# A nanobody at the N-terminal edge of a BrnT toxin

A methionine opens the chain of our target, a BrnT family toxin from Pseudomonadota, and offers its backbone to a nanobody as part of a strand. A helix and several loops lie nearby.

Target sequence: MELEYDPNKRDKTLTERGLDFARAVEVFAGHHFTLEDTREEYVESRYITVGTLDGRMIVMVWTPRGEARRIISMRKANDREQARYAHRLG

Starting nanobody: QVKLEESGGGLVQAGGSLRLSCAASGRTSSIPLMGWFRQTPGKERELVAAIAWNEPLTHYADSVKGRFTISRDNAKSTVYLQMNSLKPEDTAVYYCAAKLYGEPGYYWGPGTQVTVSS

Here is the predicted structure of the unmutated complex.
Amino acid sequence: MELEYDPNKRDKTLTERGLDFARAVEVFAGHHFTLEDTREEYVESRYITVGTLDGRMIVMVWTPRGEARRIISMRKANDREQARYAHRLG
Amino acid sequence: QVKLEESGGGLVQAGGSLRLSCAASGRTSSIPLMGWFRQTPGKERELVAAIAWNEPLTHYADSVKGRFTISRDNAKSTVYLQMNSLKPEDTAVYYCAAKLYGEPGYYWGPGTQVTVSS
């Protein structure tokens, strides 16, 4: 199973947020949890993974693509999310 | 502590193949992620490939996809990089890296030179 992503989105997110989609492998390898994203009826399944990168809580949205995980977005958790989810990451 | 030892580097002609190995010793049960980085003079280390220990997840730099394959042998605490269809631009020092639970940053091996001649 591999990671994949749109190179343009990767570059934009890195420039605007300082977060590199390529480092998603570190988030998945560390302590994390995943929820199915049911906010809308998407054409394909979407998942939300909350984990850490360099000690900071990160929220990633991704979708299965065959044997790959396609990263759609990556961002820092806001204050509300940090308060709500901190105990689930240890 | 974790100790990483690389092997398998060397000189090869363009189009050829090499297989790098990295054996981990010490606190190996604490390693959720291992991988390979490479560095050319004047540039920062760049990720080449990574493999998670506890789930079947790999990642490759775009420049090596389809040519390089990362794999692991859990019994030997060893990770491998099979490098096929080598190009002169693959010439670099290749470093094994390990990320441990609860620790910032990577542990690094001493590096092994790969040189691809035309």

Structures and outcomes alike come from computer models, and nothing here is measured. Residues are numbered sequentially along each chain, without an antibody numbering scheme. Every edit is in the binder, and each variant is built on and compared with the running best, initially the starting nanobody.

## The helix and the N-terminal strand

Q: Binder Leu33, in CDR1, rests on the target's Glu26 and Ala29, while Ala50, in CDR2, grazes target Val25. What does Leu33Tyr + Ala50Lys do?

A: Predicted affinity falls sharply, and no reliable complex emerges. Two larger side chains may crowd the helix, though either could be responsible.

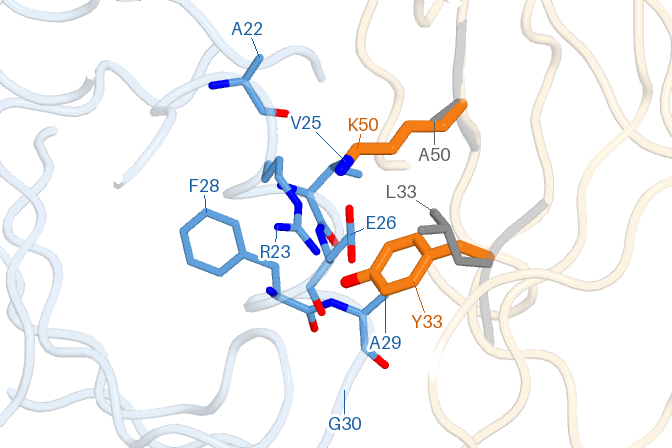
Leu33Tyr + Ala50Lys overlaid on the earlier pose near target Val25, Glu26 and Ala29, with old side chains gray, new ones orange and target residues blue. Here and below, any dashes link polar atoms that lie close in one sampled model; the description keeps to bonds found in a majority of the models.

Q: In CDR2, Glu55 forms a salt bridge with target Arg69, and Leu57 lies against target Met1, Glu2, Leu3, Val25 and Phe28. How does Glu55Asp + Leu57Arg fare?

A: Predicted affinity falls steeply, with no dependable pose. Aspartate may be too short for the bridge, and arginine would bring charge into a largely hydrophobic patch.

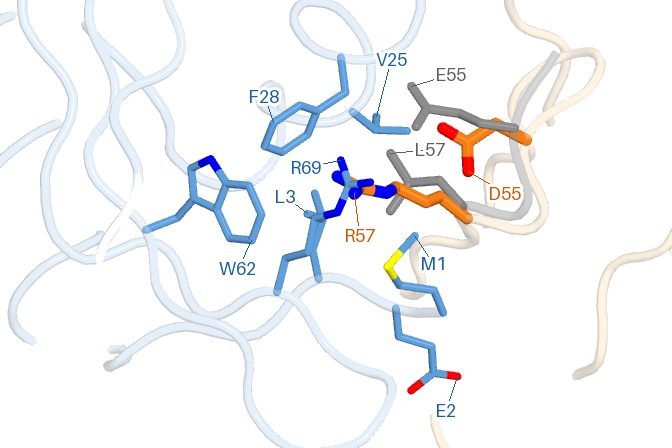
Glu55Asp + Leu57Arg overlaid on the earlier pose near target Met1, Phe28 and Arg69.

Q: Glu55 pairs with Arg69, and binder His59 touches target Leu3, Tyr5, Ala22 and Val25. What about Glu55His + His59Trp?

A: Predicted affinity falls, and the placement is uncertain. Losing the negative charge, adding a larger ring, or both could explain it.

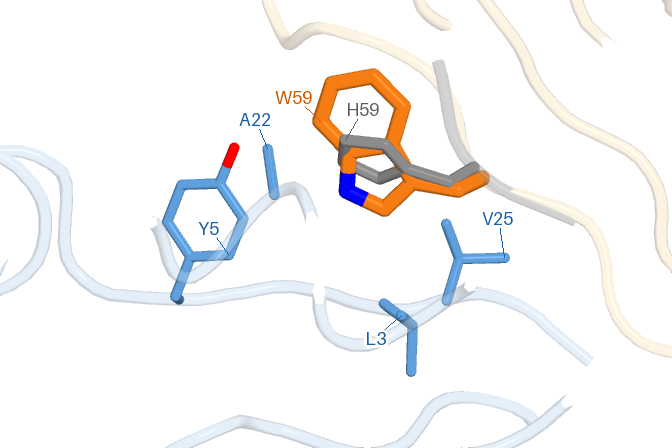
His59Trp beside target Leu3, Tyr5, Ala22 and Val25.

Q: Tyr106, in CDR3, leans on target Glu26 and hydrogen-bonds to it. What follows from Tyr106Gly?

A: This edit alone makes predicted affinity fall. The pose is unresolved, but glycine supplies neither ring nor hydroxyl, so the tyrosine's hold on Glu26 probably matters.

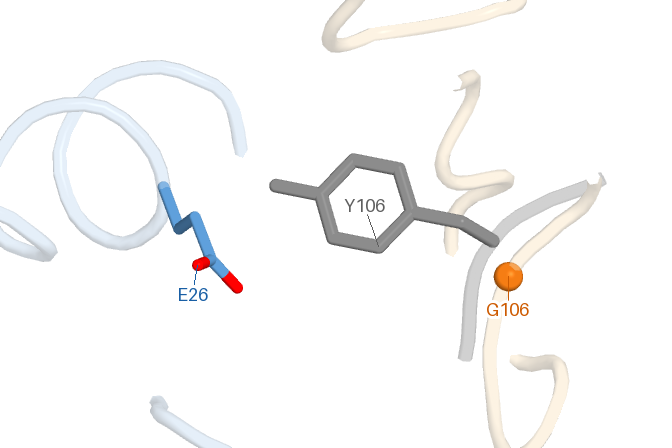
Tyr106Gly beside target Glu26.

Q: His59 sits among the target's Leu3, Tyr5, Ala22 and Val25. How does His59Arg compare?

A: Predicted affinity falls, with no trustworthy docking. This mostly nonpolar spot seems to suit a compact ring better than a long, charged chain.

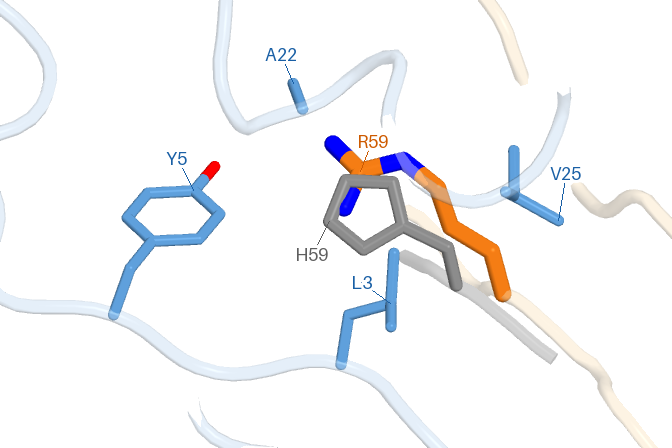
His59Arg beside target Leu3, Tyr5, Ala22 and Val25.

Q: Binder Pro56 makes a backbone hydrogen bond with target Met1, and Leu57 covers the patch around Phe28. What happens with Pro56Tyr + Leu57Asn?

A: A large fall in predicted affinity follows, and the complex is poorly defined. Proline may shape the loop for pairing, while polar asparagine is an unlikely substitute for leucine.

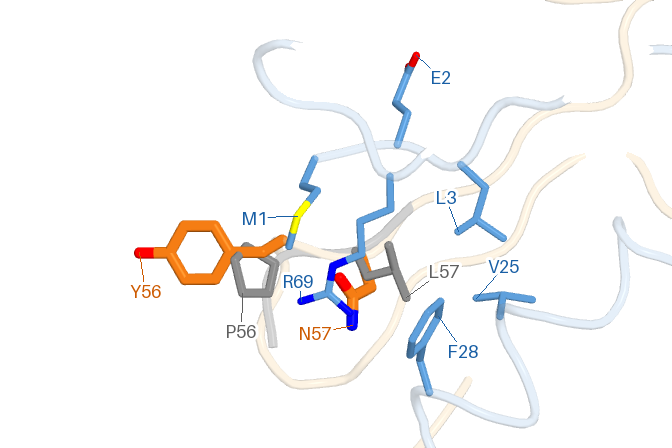
Pro56Tyr + Leu57Asn overlaid on the earlier pose near target Met1, Val25 and Phe28.

Q: Leu33 meets Glu26 and Ala29, while binder Thr58 pairs with the backbone of target Met1 and Leu3 and adds a side-chain hydrogen bond to Met1. What of Leu33Phe + Thr58Asp?

A: Predicted affinity falls, leaving no convincing pose. The ring may crowd the helix, or target Glu2 may repel the aspartate.

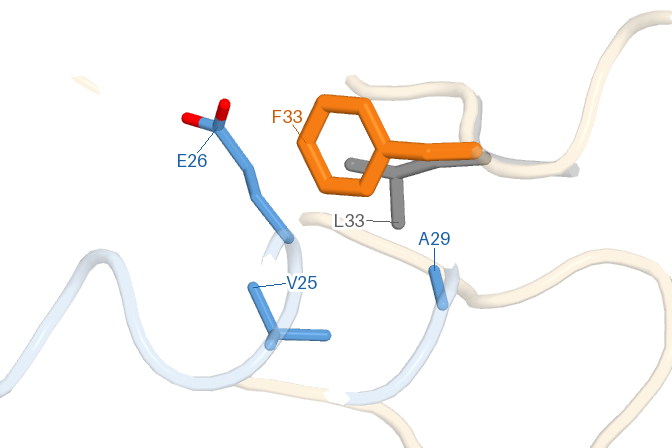
Leu33Phe beside target Val25, Glu26 and Ala29.

Q: Ala52, in CDR2, only brushes target Ala29, and Thr58 bonds to Met1 and Leu3. What does Ala52Leu + Thr58Met bring?

A: Predicted affinity rises, making this the running best. Leu52 reaches target Val25, Phe28 and Ala29, and Met58 keeps the backbone pairing without threonine's extra bond. Leu57 gains contact with Arg69 as His59 leaves Val25. Fuller hydrophobic packing plausibly helps, but neither edit is tested alone.

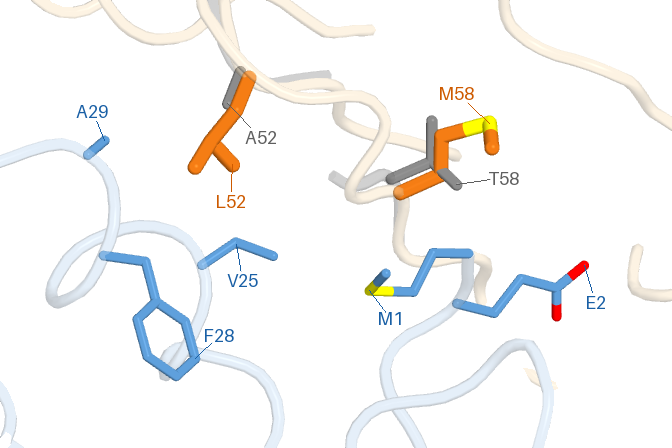
Ala52Leu + Thr58Met beside target Met1, Val25, Phe28 and Ala29.

Q: Leu57 now touches the target's Met1, Glu2, Phe28 and Arg69. What is the effect of Leu57Phe?

A: Predicted affinity falls. Phenylalanine keeps those partners and adds Leu3 and Val25, so the contacts do not explain the loss. A flat ring may simply fit less comfortably.

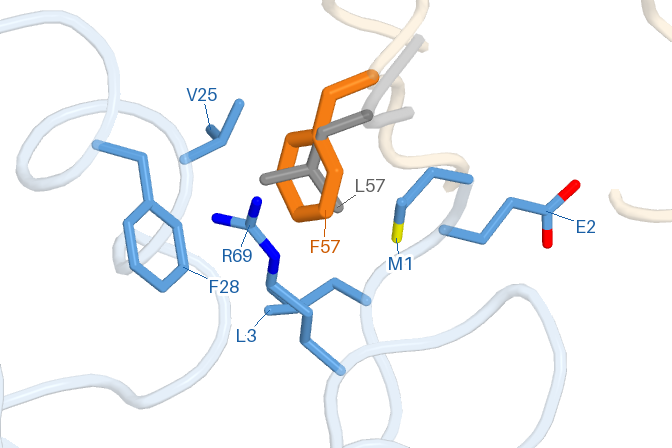
Leu57Phe among target Met1, Leu3, Val25, Phe28 and Arg69.

## CDR3 and CDR2 across the loops and strand

Q: In CDR3, Tyr101 touches target Gly30, and Pro104 has no consistent partner. Where does Tyr101Leu + Pro104Ile lead?

A: Predicted affinity rises, and both edits join the running best. Leu101 contacts target Gly30 and His31, while Ile104 reaches target Asp54 and Gly55. Glycines leave backbone exposed for nonpolar side chains to cover, which may explain the shared gain.

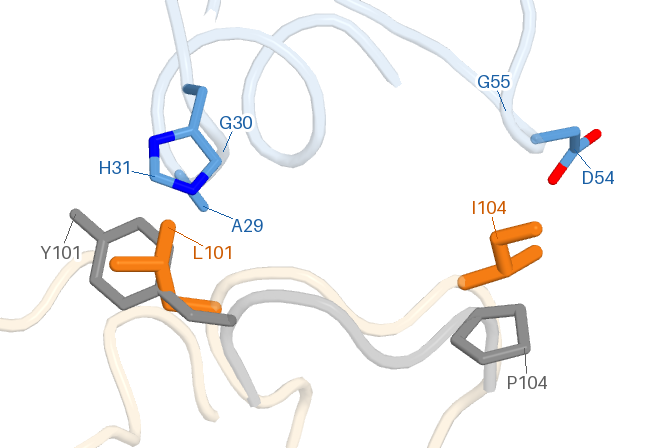
Tyr101Leu + Pro104Ile beside target Gly30, His31, Asp54 and Gly55.

Q: Pro56 bonds to Met1, and Leu57 touches Met1, Glu2, Val25, Phe28 and Arg69. How does Pro56Phe + Leu57Phe turn out?

A: Predicted affinity falls a long way, and no credible pose remains. Leu57Phe was already unfavorable on the previous running best, and replacing the proline may further unsettle the loop.

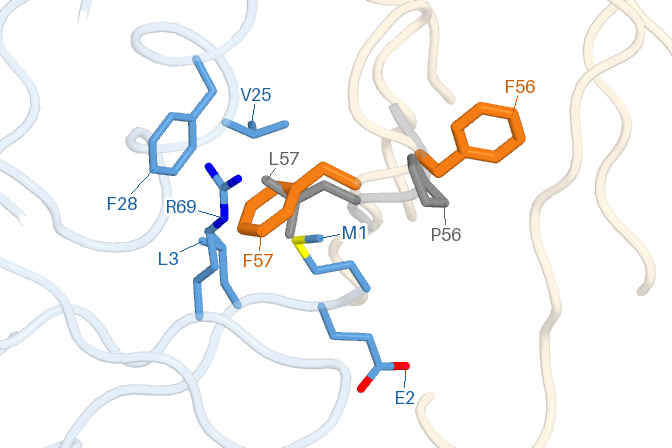
Pro56Phe + Leu57Phe near target Met1, Phe28 and Arg69.

Q: Ala50 just reaches Val25, and Leu101 lies on target Gly30 and His31. What comes of Ala50Gly + Leu101Phe?

A: Here predicted affinity falls. Phe101 keeps both partners, while Gly50 has no lasting contact. The missing methyl or a looser backbone could be the cost, but the ring cannot be ruled out.

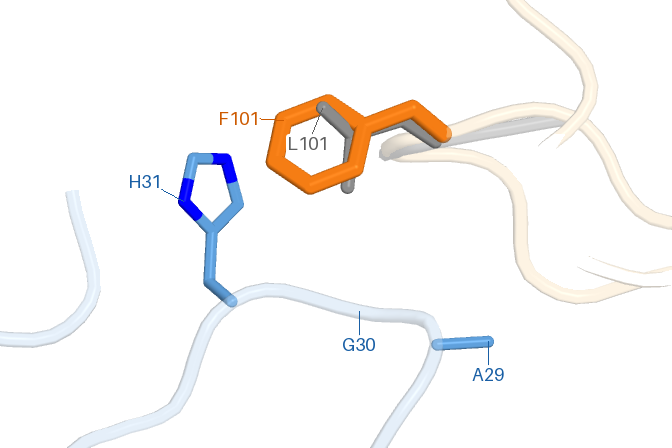
Leu101Phe beside target Ala29, Gly30 and His31.

Q: Leu52 covers Val25, Phe28 and Ala29, and Leu101 covers Gly30 and His31. What about Leu52Val + Leu101Tyr?

A: Predicted affinity holds about level, and the running best stands. Val52 loses Phe28, Tyr101 loses His31, and Met58 picks up Glu2. Binder Lys99 leaves Glu26 and approaches the like-charged target Arg23. Both edited positions appear to allow some latitude.

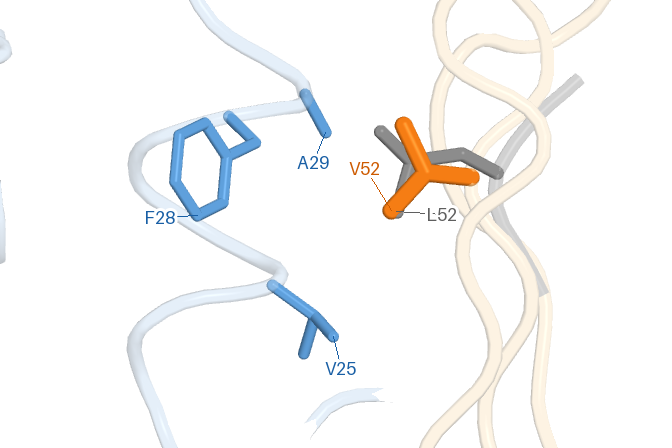
Leu52Val beside target Val25, Phe28 and Ala29.

## CDR1 and CDR2 around the helix

Q: Pro32, in CDR1, rests against target Ala29. What does Pro32Phe do?

A: Predicted affinity falls heavily, and the binder cannot be placed with confidence. There is probably too little room for a large ring at this end of the helix.

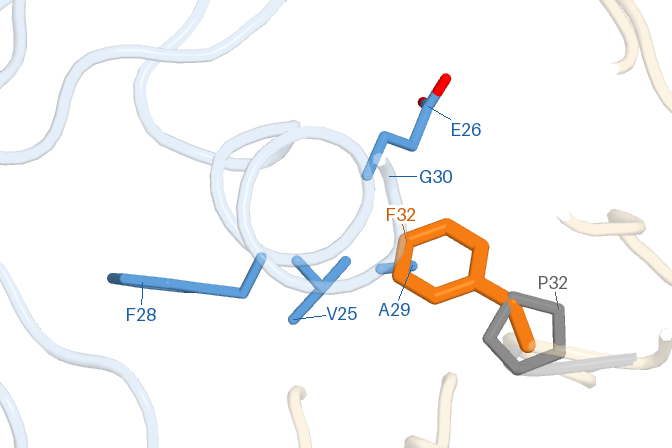
Pro32Phe overlaid on the earlier pose near target Glu26, Ala29 and Gly30.

Q: Leu57 spans Met1, Glu2, Val25, Phe28 and Arg69. How does Leu57Tyr compare?

A: The fall in predicted affinity is large. Tyr57 hydrogen-bonds to Arg69 and still touches Met1, but gives up Glu2, Val25 and Phe28. Pro56 settles against Met1, and Lys99 loses Glu26. The new bond apparently cannot repay the lost packing.

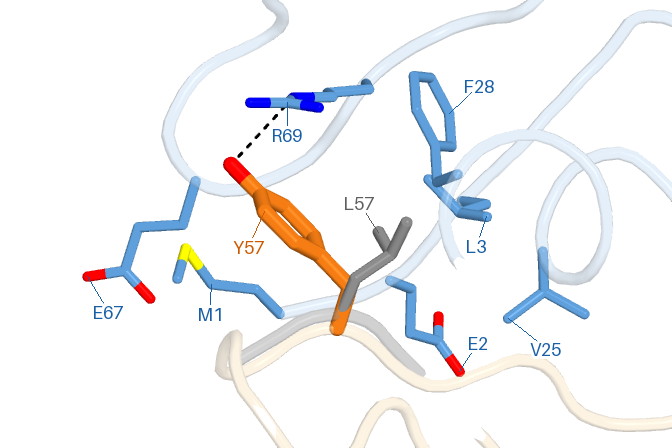
Leu57Tyr near target Met1, Val25, Phe28 and Arg69.

Q: Ala50 skims Val25, while Leu52 sits on Val25, Phe28 and Ala29. What follows from Ala50Tyr + Leu52Ser?

A: Predicted affinity falls markedly. Tyr50 contacts Val25 and hydrogen-bonds to Glu26, but Ser52 only grazes Val25. Lys99 loses Glu26, and Ile104 loses target Gly55. The ring may displace CDR3, or serine may leave the hydrophobic patch uncovered.

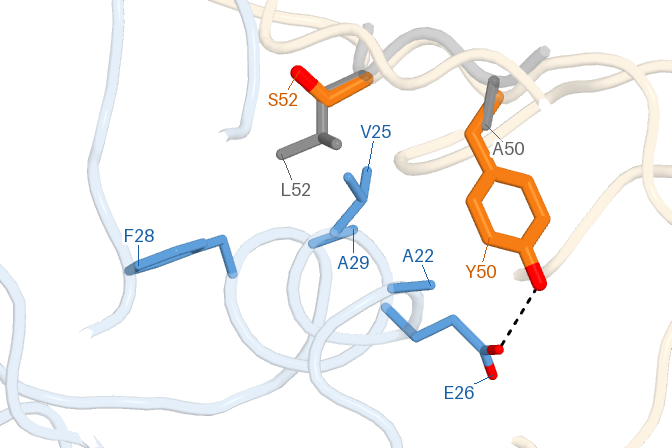
Ala50Tyr + Leu52Ser beside target Val25, Glu26, Phe28 and Ala29.

Q: Pro32 touches only Ala29. What happens with Pro32Ser?

A: Predicted affinity rises, and the variant becomes the running best. Ser32 keeps that contact and adds a hydrogen bond to Ala29's backbone, although Leu52 slips off Val25. Serine probably suits this spot because it is small and, unlike proline, can donate a hydrogen bond.

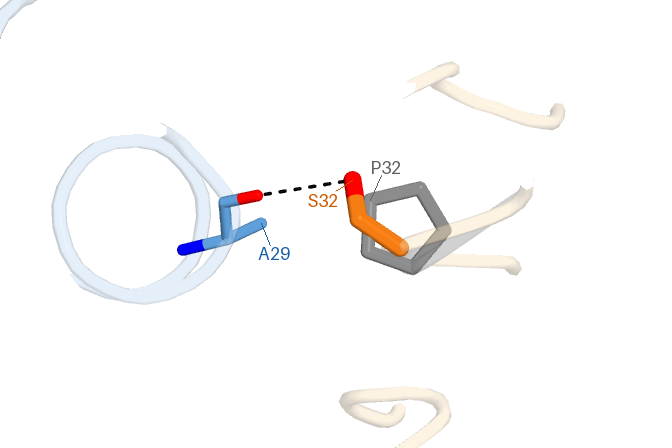
Pro32Ser beside target Ala29.

## The whole interface

The best design overall carries Pro32Ser + Ala52Leu + Thr58Met + Tyr101Leu + Pro104Ile. Its modelled interface is confident, and its predicted affinity is far above that of the starting nanobody.

Final nanobody: QVKLEESGGGLVQAGGSLRLSCAASGRTSSISLMGWFRQTPGKERELVAAILWNEPLMHYADSVKGRFTISRDNAKSTVYLQMNSLKPEDTAVYYCAAKLLGEIGYYWGPGTQVTVSS

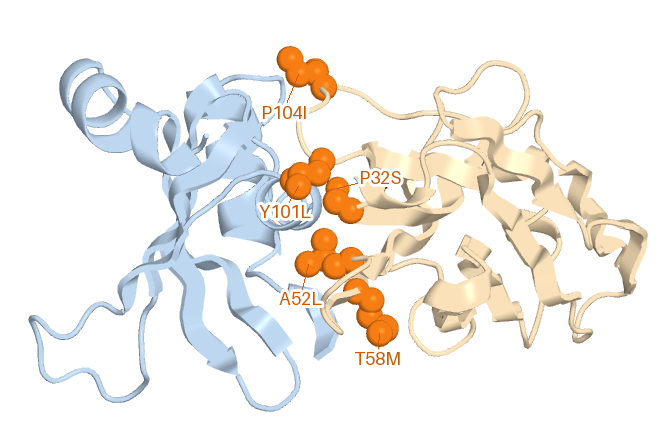
The final complex, with the target pale blue, the binder pale orange and side chains that differ from the start as orange spheres.

What does this target want? Along its N-terminal strand, the predictions favor backbone pairing from binder Pro56 and Met58 to target Met1 and Leu3. They favor leucine at binder position 57 and a compact histidine at 59. Binder Glu55 keeps its salt bridge to target Arg69, though its contribution is never isolated.

On the helix, they favor a small hydrogen-bond donor at binder position 32, aliphatic side chains at 33 and 52, and alanine at 50. Target Glu26 is held by binder Tyr106 and a salt bridge from Lys99. Over the target's glycine-containing loops, they favor binder Ile104 together with Leu101, although position 101 seems more forgiving.

Single edits argue against aromatic rings at binder positions 32 and 57, arginine at 59 and glycine at 106. Paired edits suggest, less firmly, avoiding bulk at 33 and 50 and leaving Pro56 in place. An added contact or hydrogen bond is no guarantee of higher predicted affinity, especially when it costs existing packing.